Q: What surface of the target does the binder cover?

A: A helical stretch and a neighboring strand on a stress-response A/B barrel domain-containing protein from Cadophora. The binder is a nanobody, and all three of its CDR loops reach this surface. Everything said here about binding is a prediction from a modelled interface, with structures and outcomes alike computed rather than measured.

Q: The target sequence is: MGGIIRVIMCKIPSEKGQQEFIELYRTMGATAVKDKKPYIVSLTIGVIYPDERSKGFNVVGKTEFKDLDDMKYYEIECEAHQKMKVRAHEIGIEDYILAYYEPAVEVTH

The starting nanobody is: QVQLQESGGGLVQAGGSLRLSCAASGGTFGIDAMGWFRQAPGKEREFVAASRLLGGRTYYADSVRGRFTISRDNAKNTVYLEMNSLKPEDTAVYYCAASVVSRYEFTEESDFNFWGQGTQVTVSS

Structure prediction before any mutation:
Amino acid sequence: MGGIIRVIMCKIPSEKGQQEFIELYRTMGATAVKDKKPYIVSLTIGVIYPDERSKGFNVVGKTEFKDLDDMKYYEIECEAHQKMKVRAHEIGIEDYILAYYEPAVEVTH
Amino acid sequence: QVQLQESGGGLVQAGGSLRLSCAASGGTFGIDAMGWFRQAPGKEREFVAASRLLGGRTYYADSVRGRFTISRDNAKNTVYLEMNSLKPEDTAVYYCAASVVSRYEFTEESDFNFWGQGTQVTVSS
């Protein structure tokens, strides 16, 4: 079975803060490297459509890695990700939900 | 890598106060939490307090709640532990810890990625 999917859902009260967080992901996605090469398989981030079932979470990021080692590098050592987090701490993120998993089923069309 | 430098330990009489500091350095890191653990002679290292930087949550061990206060200075990447109403049972080596991984709670040793060398706190009768 293939790679690792990492999802983070954030509760960011200000719309300006939501857009700032999205721009941080854009910069991080463009600059993240491991051994001077891009290593993130795919990355998406977006504003969650308003819905009571989202429980106030309003931004969601999804990052795909080749394996757990690359995800651990992303979390601990990746300079681009760490720079993003320094800036994100100033945005006023109230809470987040984070999960990562190996896809058991993957279908593409 | 994150380097952690503790300071502020020492000898104090029971009922007294101390303030511990821990400064983080070693490049640009998004530190998600900083906290304190302690280890008394002959005992396992135990959780004392932590501050989650994102969202501002704080966590305390029951044995120190109401007596110890954790706070932070984000501009200096520094966490503080204000220890009041100290008891001989608080005698231990106090370790600063930091996490660069996003988590819900920061109360277990495995929640932290980097550790300081420790500072001795001794509370005399």
């Amino acid at each position: 079975m293939g790679g690792i999917i990492r999802v983070i859902m954030c509760k960011i009260p200000s719309e300006k803060g939501q857009q700032e967080f999205i721009e941080l992901y854009r910069t991080m996605g463009a600059t993240a490297v491991k051994d001077k090469k891009p290593y993130i398989v795919s990355l998406t981030i977006g504003v969650i459509y308003p819905d009571e079932r989202s429980k106030g979470f309003n931004v969601v990021g999804k990052t795909e890695f080749k394996d757990l080692d690359d995800m651990k590098y992303y979390e601990i050592e990746c300079e681009a990700h760490q720079k993003m987090k320094v800036r994100a701490h100033e945005i006023g993120i109230e809470d987040y939900i984070l999960a990562y998993y190996e896809p058991a089923v993957e279908v593409t069309h | 890598q994150v380097q952690l430098q503790e300071s502020g330990g020492g000898l104090v009489q029971a009922g007294g106060s101390l303030r511990l500091s821990c400064a983080a350095s070693g490049g640009t890191f998004g530190i998600d939490a900083m906290g304190w653990f302690r280890q008394a002679p002959g005992k396992e290292r135990e959780f004392v307090a932590a501050s989650r930087l994102l969202g501002g949550r704080t966590y305390y061990a029951d044995s120190v709640r109401g007596r110890f206060t954790i706070s932070r200075d984000n501009a200096k990447n520094t966490v503080y532990l204000e220890m009041n109403s100290l008891k001989p049972e608080d005698t231990a080596v106090y370790y600063c810890a930091a996490s660069v991984v996003s988590r819900y709670e920061f109360t277990e040793e495995s929640d932290f990625n980097f550790w300081g060398q420790g500072t001795q706190v001794t509370v005399s009768s």

How do they meet?

A: Numbering runs sequentially along each chain, without an antibody scheme. CDR1 lies against the target's helical residues Gln82, Lys83 and Lys85. CDR2 reaches from the target's His89 to its strand residues Asp95 and Tyr96. CDR3 spans both regions, from the target's Glu75 and Ile76 to its Leu98.

Q: The first step is Y104I, in CDR3. The binder's Tyr104 rests against the target's Tyr96 and Ile97 and hydrogen-bonds to the backbone of Leu98. What does isoleucine do?

A: It is predicted to diminish binding, so the starting design remains the running best. The model finds no reliable placement for the variant. Isoleucine has neither a flat ring nor a side-chain hydrogen-bonding group, and either loss could matter beside a strand.

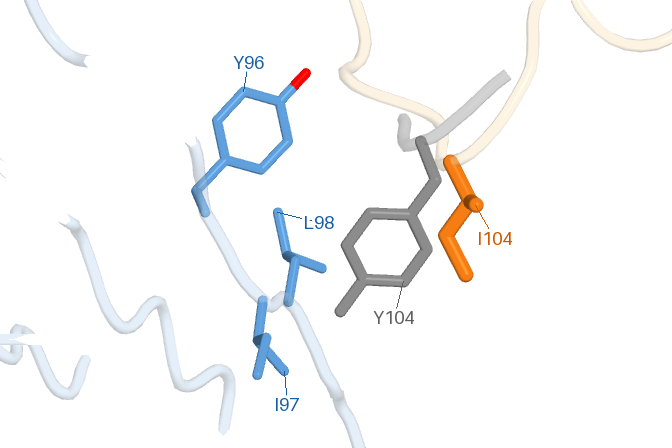
Y104I overlaid on the earlier pose near the target's Tyr96, Ile97 and Leu98, with the old side chain gray, the new one orange and target residues blue. Only one of the repeated predictions is pictured each time, with dashes for its possible hydrogen bonds; the discussion ignores those that don't recur across predictions.

Q: In CDR1, the backbone of Gly30 hydrogen-bonds to the target's Gln82 and Lys85. How does G30Y fare?

A: This variant is less likely to bind, by the model, and is set aside. Its position on the target is uncertain. Glycine probably lets the loop approach the helix closely, whereas a bulky ring could crowd it or change the backbone's shape.

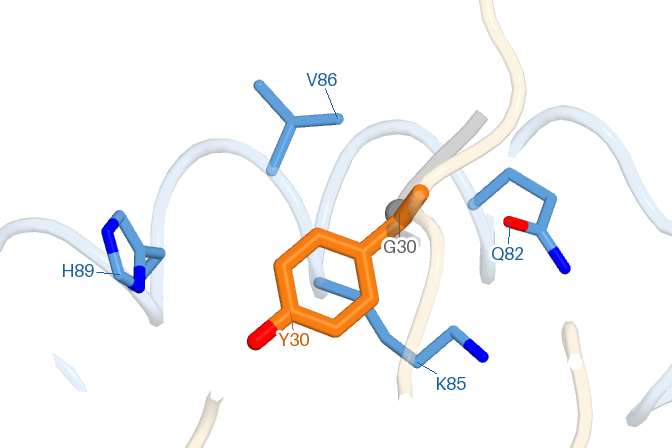
G30Y beside the target's Gln82, Lys85, Val86 and His89.

Q: What about Y104F, which keeps the ring lying against the target's Tyr96 and Ile97 but removes the hydroxyl?

A: The mutation is predicted to be damaging, and Tyr104 stays. No dependable complex emerges. Since only the hydroxyl is missing, the hydrogen bond to the target's Leu98 backbone looks important, and a ring alone seems insufficient.

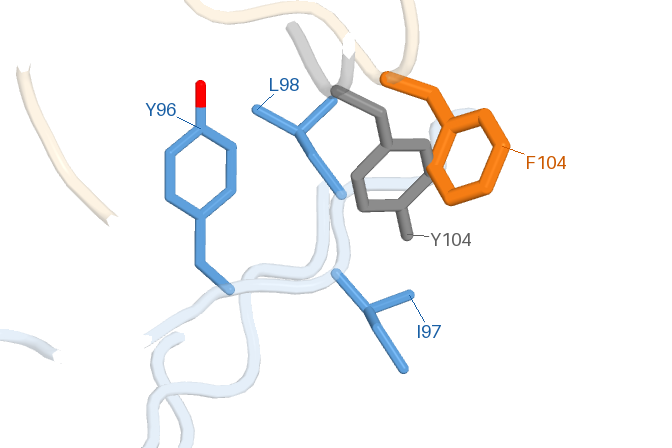
Y104F with the target's Tyr96, Ile97 and Leu98.

Q: Asp32 in CDR1 forms a salt bridge with the target's Lys85. What happens with D32E?

A: Glutamate is predicted to diminish binding and is not kept. The model cannot settle on a binding arrangement. The charge is unchanged, so reach is the likely issue: an extra methylene may put the carboxylate in a poor position for the lysine.

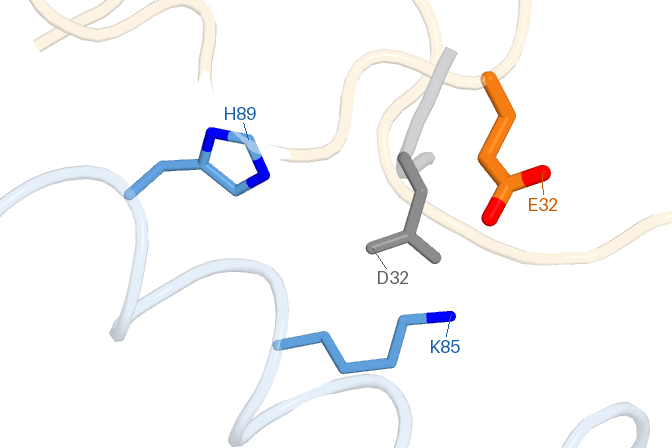
D32E near the target's Lys85 and His89.

Q: Arg52 in CDR2 makes a salt bridge with the target's Asp95. And R52S?

A: By the model, the serine variant is less likely to bind, so arginine remains. There is no trustworthy pose to inspect, but serine is short and neutral and presumably cannot replace a long, positive partner for the aspartate.

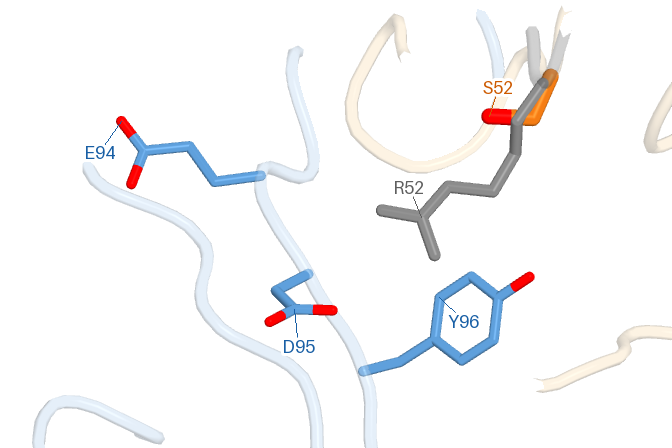
R52S overlaid on the earlier pose, with the target's Glu94, Asp95 and Tyr96.

Q: Y104L puts leucine where tyrosine contacts the target's Tyr96, Ile97 and Leu98. What is the result?

A: It is predicted to be damaging, leaving the running best unchanged. Again the nanobody has no well-defined placement. Leucine branches farther from the backbone than isoleucine, yet both lose ground, which suggests that hydrophobic bulk cannot stand in for the polar contact.

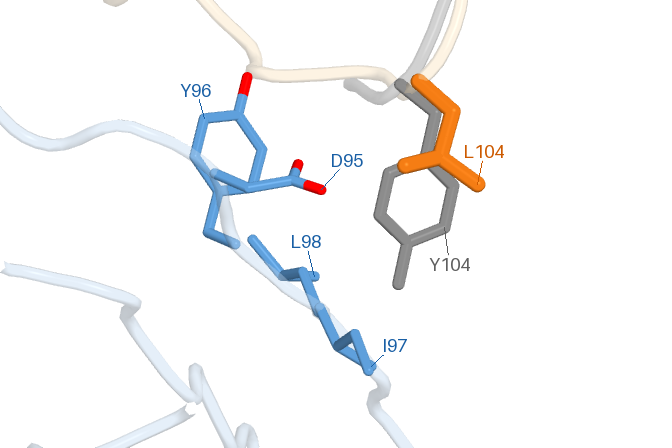
Y104L overlaid on the earlier pose beside the target's strand from Asp95 to Leu98.

Q: Y104H replaces the same tyrosine, with its packing and its bond to the target's Leu98 backbone. How does histidine do?

A: It is predicted to boost binding, and Y104H becomes the running best. His104 sits against the target's Tyr96 and hydrogen-bonds to that residue's backbone. The binder's Val100 also gains a backbone hydrogen bond to the target's Gln82. Histidine retains both a ring and hydrogen-bonding ability, and its smaller size may let CDR3 settle more comfortably.

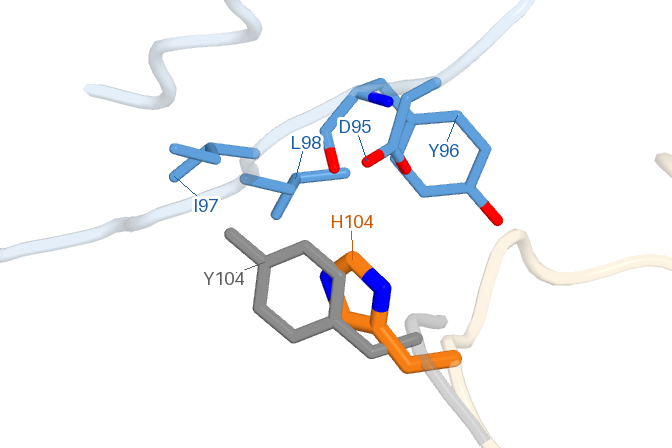
Y104H with the target's Asp95, Tyr96, Ile97 and Leu98.

Q: Arg57 in CDR2 pairs with the target's Asp95 in the starting design, but has no consistent contact in the running best. What does R57F do?

A: It is predicted to diminish binding sharply and is dropped. The model offers no credible docking, and the contacts in the running best do not explain so large a loss. Perhaps a positive charge near the acidic Asp95 helps even without a fixed salt bridge.

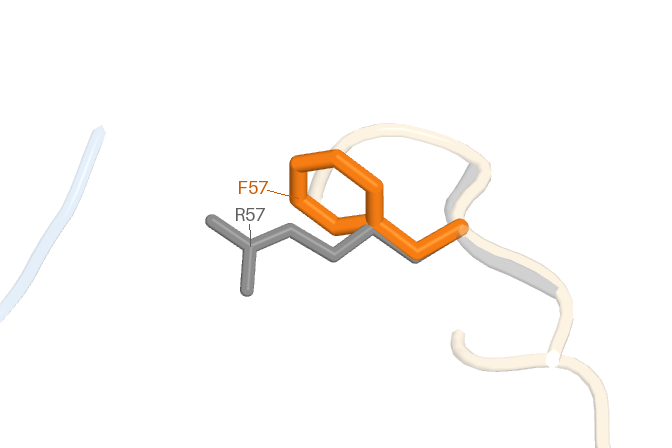
R57F overlaid on the earlier pose, with no target residue close enough to draw.

Q: Ile31 in CDR1 only grazes the target's His89. What comes of I31P?

A: The variant is less likely to bind, by the model, so Ile31 stays. Its pose is unresolved. With so little direct contact to lose, the cause may be proline's constraint on the backbone between the binder's Gly30 and Asp32, both of which engage the helix.

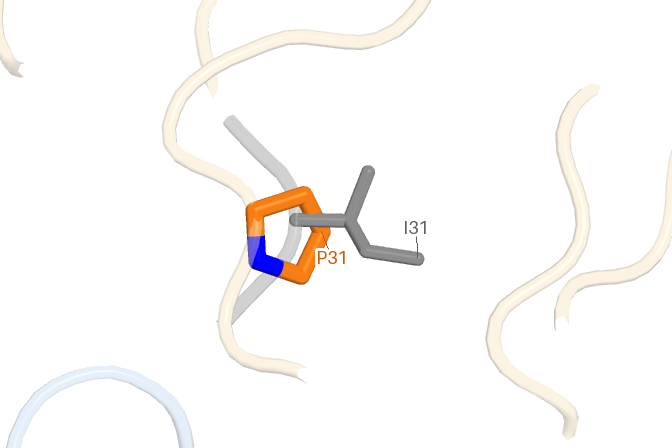
I31P, with no target residue near enough to be shown.

Q: Glu109 in CDR3 has no lasting contact with the target. How about E109P?

A: It is predicted to be tolerated, with essentially no change, and is not carried forward. Pro109 also stays clear of the target. This part of the loop apparently accepts a rigid residue without disturbing the interface.

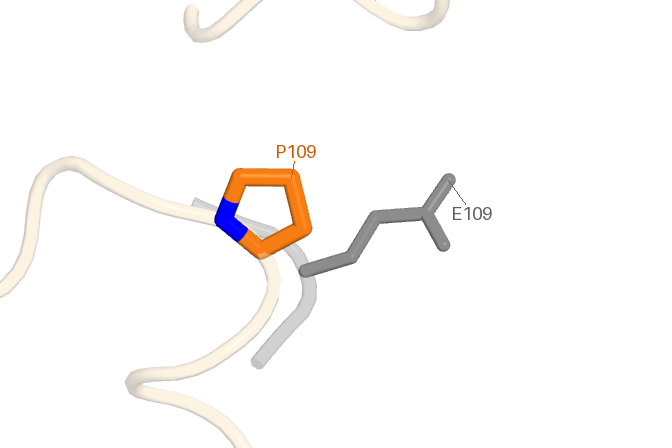
E109P, with no target residue within drawing range.

Q: Thr28 in CDR1 leans on the target's Lys83. What is the effect of T28H?

A: The mutation is predicted to be advantageous, making T28H/Y104H the running best. His28 keeps the Lys83 contact and also reaches the target's Glu79, one helical turn away. A larger polar ring plausibly covers more of this charged surface than threonine can.

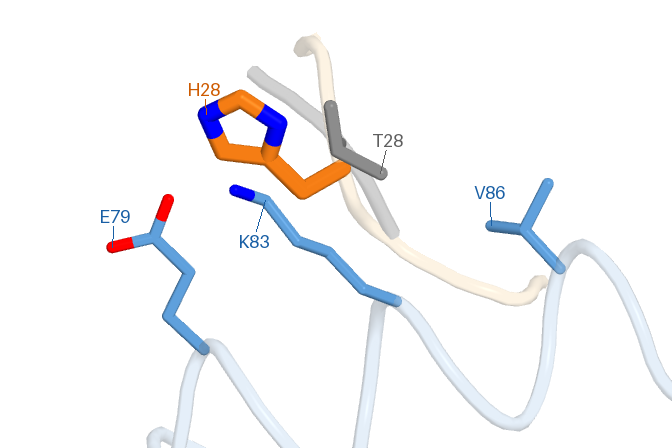
T28H beside the target's Glu79, Lys83 and Val86.

Q: Next door, the binder's Phe29 packs against the target's Gln82. What does F29I bring?

A: It is predicted to diminish binding, and phenylalanine is retained. Ile29 only brushes the target's Gln82 and Val86, and the interface shifts. The binder's Ile31 gains a backbone hydrogen bond to the target's His89, while its Arg52 and Leu54 pick up packing on the target's Tyr96 and Ala88, respectively. However, hydrogen bonds disappear from the binder's Asp32, Val100 and His104 to the target's His89, Gln82 and Tyr96, respectively. The broad ring probably helps seat the nanobody on the helix.

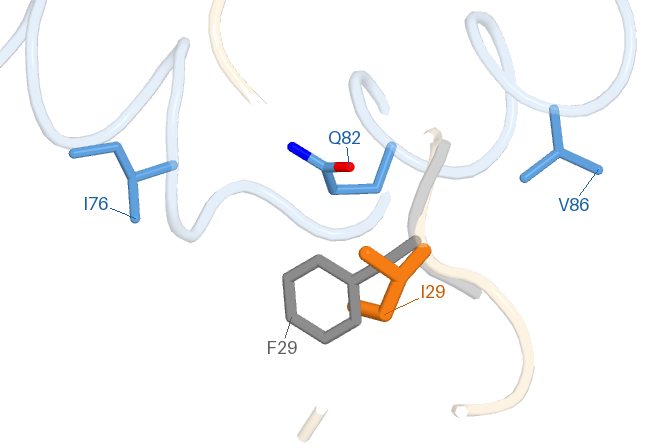
F29I with the target's Ile76, Gln82 and Val86.

Q: In the running best, Leu54 of CDR2 lies along the target's Ile93, Glu94, Asp95 and Tyr96. What about L54V?

A: Valine is predicted to boost binding greatly, and T28H/L54V/Y104H is now the running best. Val54 keeps those contacts except for Glu94. Hydrogen bonds are lost from the binder's Asp32 to the target's His89 and from its His104 to the target's Tyr96 backbone, so the contacts alone do not account for the gain. A shorter hydrophobic side chain may simply fit better where the target's loop enters the strand.

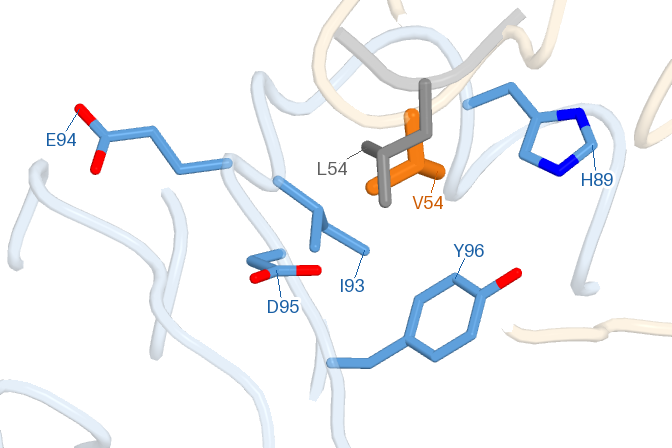
L54V near the target's His89 and its stretch from Ile93 to Tyr96.

Q: Val100 in CDR3 touches the target's Ile76, and its backbone hydrogen-bonds to Gln82 and Lys85. How does V100F turn out?

A: The variant is much less likely to bind, by the model, and is discarded. No convincing complex forms. Valine appears to occupy a tight space, where a phenyl ring could push the loop away and break its backbone bonds.

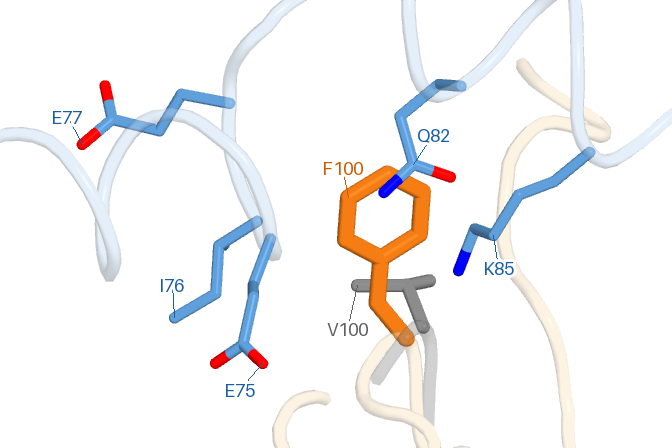
V100F overlaid on the earlier pose, with the target's Glu75, Ile76, Glu77, Gln82 and Lys85.

Q: The binder's Arg103 uses its backbone to hydrogen-bond to the target's Tyr96. What follows from R103V?

A: It is predicted to be damaging, so Arg103 remains. Val103 makes the same backbone bond, leaving the loss unexplained by contacts. Arginine's charge or its influence on the loop's shape may contribute.

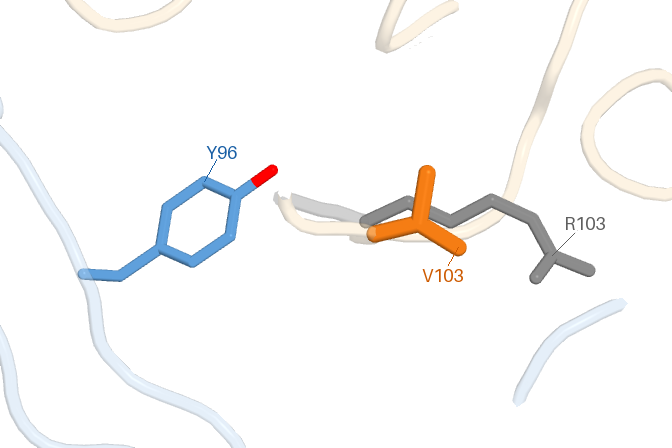
R103V beside the target's Tyr96.

Q: His104 now nestles against the target's Tyr96 and Leu98 and hydrogen-bonds to the Leu98 backbone. What does H104R do?

A: Arginine is predicted to diminish binding severely, and histidine stays. The model cannot place the variant with any assurance. Arginine can donate hydrogen bonds, but it is long, flexible and charged. Taken together, the variants suggest that this site prefers a ring bearing a polar group.

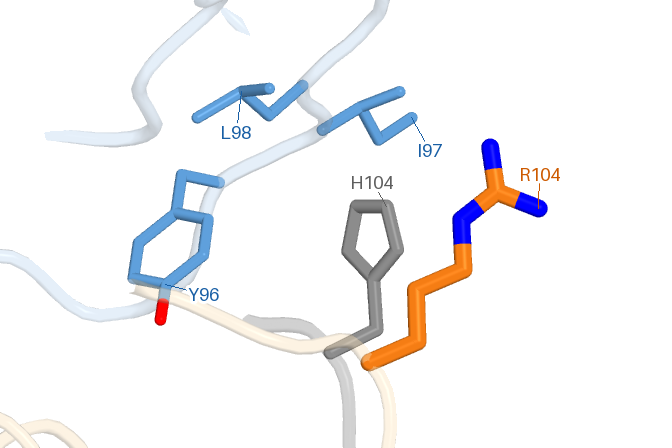
H104R overlaid on the earlier pose near the target's Tyr96, Ile97 and Leu98.

Q: What about F29T, replacing the binder's ring against the target's Gln82 with a small polar residue?

A: This variant is less likely to bind, by the model, and is not adopted. Thr29 makes only faint contact with the target's Gln82 and Val86, much as isoleucine does. Polar or not, a short branched side chain seems unable to supply the ring's packing surface.

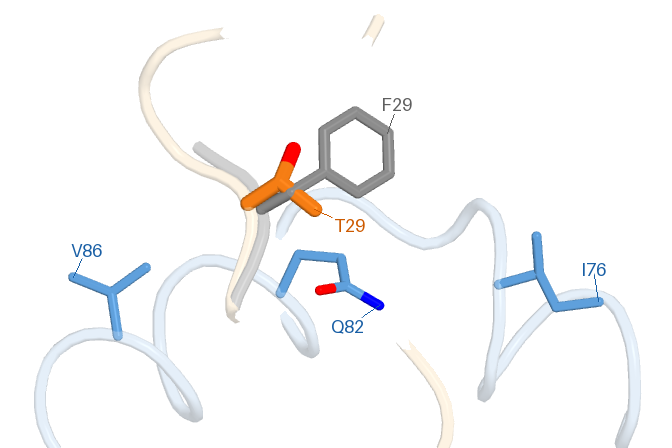
F29T with the target's Ile76, Gln82 and Val86.

Q: The binder's Asp32 still forms its salt bridge with the target's Lys85. How does D32S fare?

A: It is predicted to be highly damaging, and the running best stands. No reliable pose remains. Serine removes the charge, while glutamate keeps it but adds length, so the position probably needs both the charge and the short reach of aspartate.

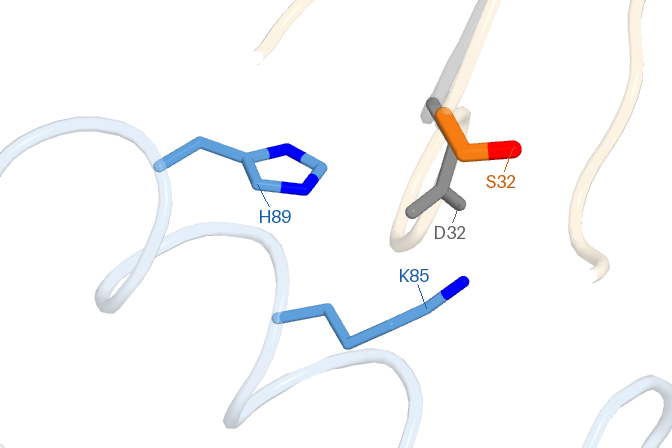
D32S overlaid on the earlier pose beside the target's Lys85 and His89.

Q: Which design is best overall?

A: T28H/L54V/Y104H, which is far more likely to bind than the starting nanobody, by the model, and has a confidently predicted interface. In it, the binder's Arg57 again pairs with the target's Asp95, its Leu53 rests on the target's His89, and its His28 contacts the target's Lys83, though no longer Glu79.

Its sequence is: QVQLQESGGGLVQAGGSLRLSCAASGGHFGIDAMGWFRQAPGKEREFVAASRLVGGRTYYADSVRGRFTISRDNAKNTVYLEMNSLKPEDTAVYYCAASVVSRHEFTEESDFNFWGQGTQVTVSS

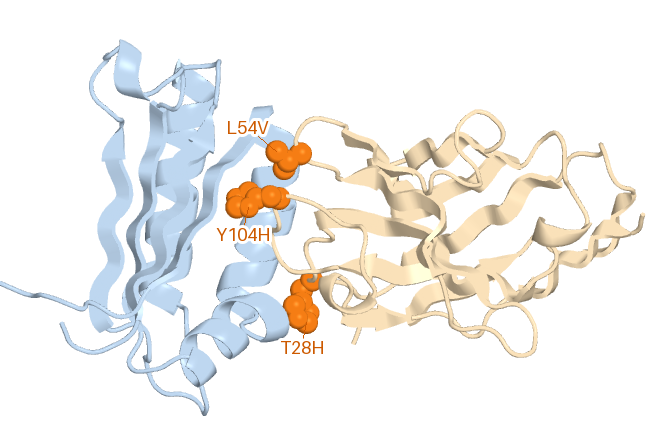
The whole final complex, with the target pale blue, the binder pale orange and the side chains that differ from the start as orange spheres.

Q: What does this target want from a binder?

A: Along the helix, the predictions favor histidine at binder position 28 beside the target's Lys83, phenylalanine at 29 against Gln82, and aspartate at 32 for Lys85. Glycine at 30 and valine at 100 appear to leave room for backbone hydrogen bonds to the target's Gln82 and Lys85.

Along the strand, they favor arginines at binder positions 52 and 57 facing the target's Asp95, and a compact valine at 54 against Ile93 and Tyr96. Arginine is preferred to valine at 103, and a hydrogen-bonding ring, best of all histidine, suits 104 beside the target's Tyr96 and Leu98.

They argue against large rings at binder positions 30 and 100, proline at 31, short branched residues at 29, nonpolar residues or arginine at 104, and removing or lengthening the charged partners that were varied around the target's Lys85 and Asp95.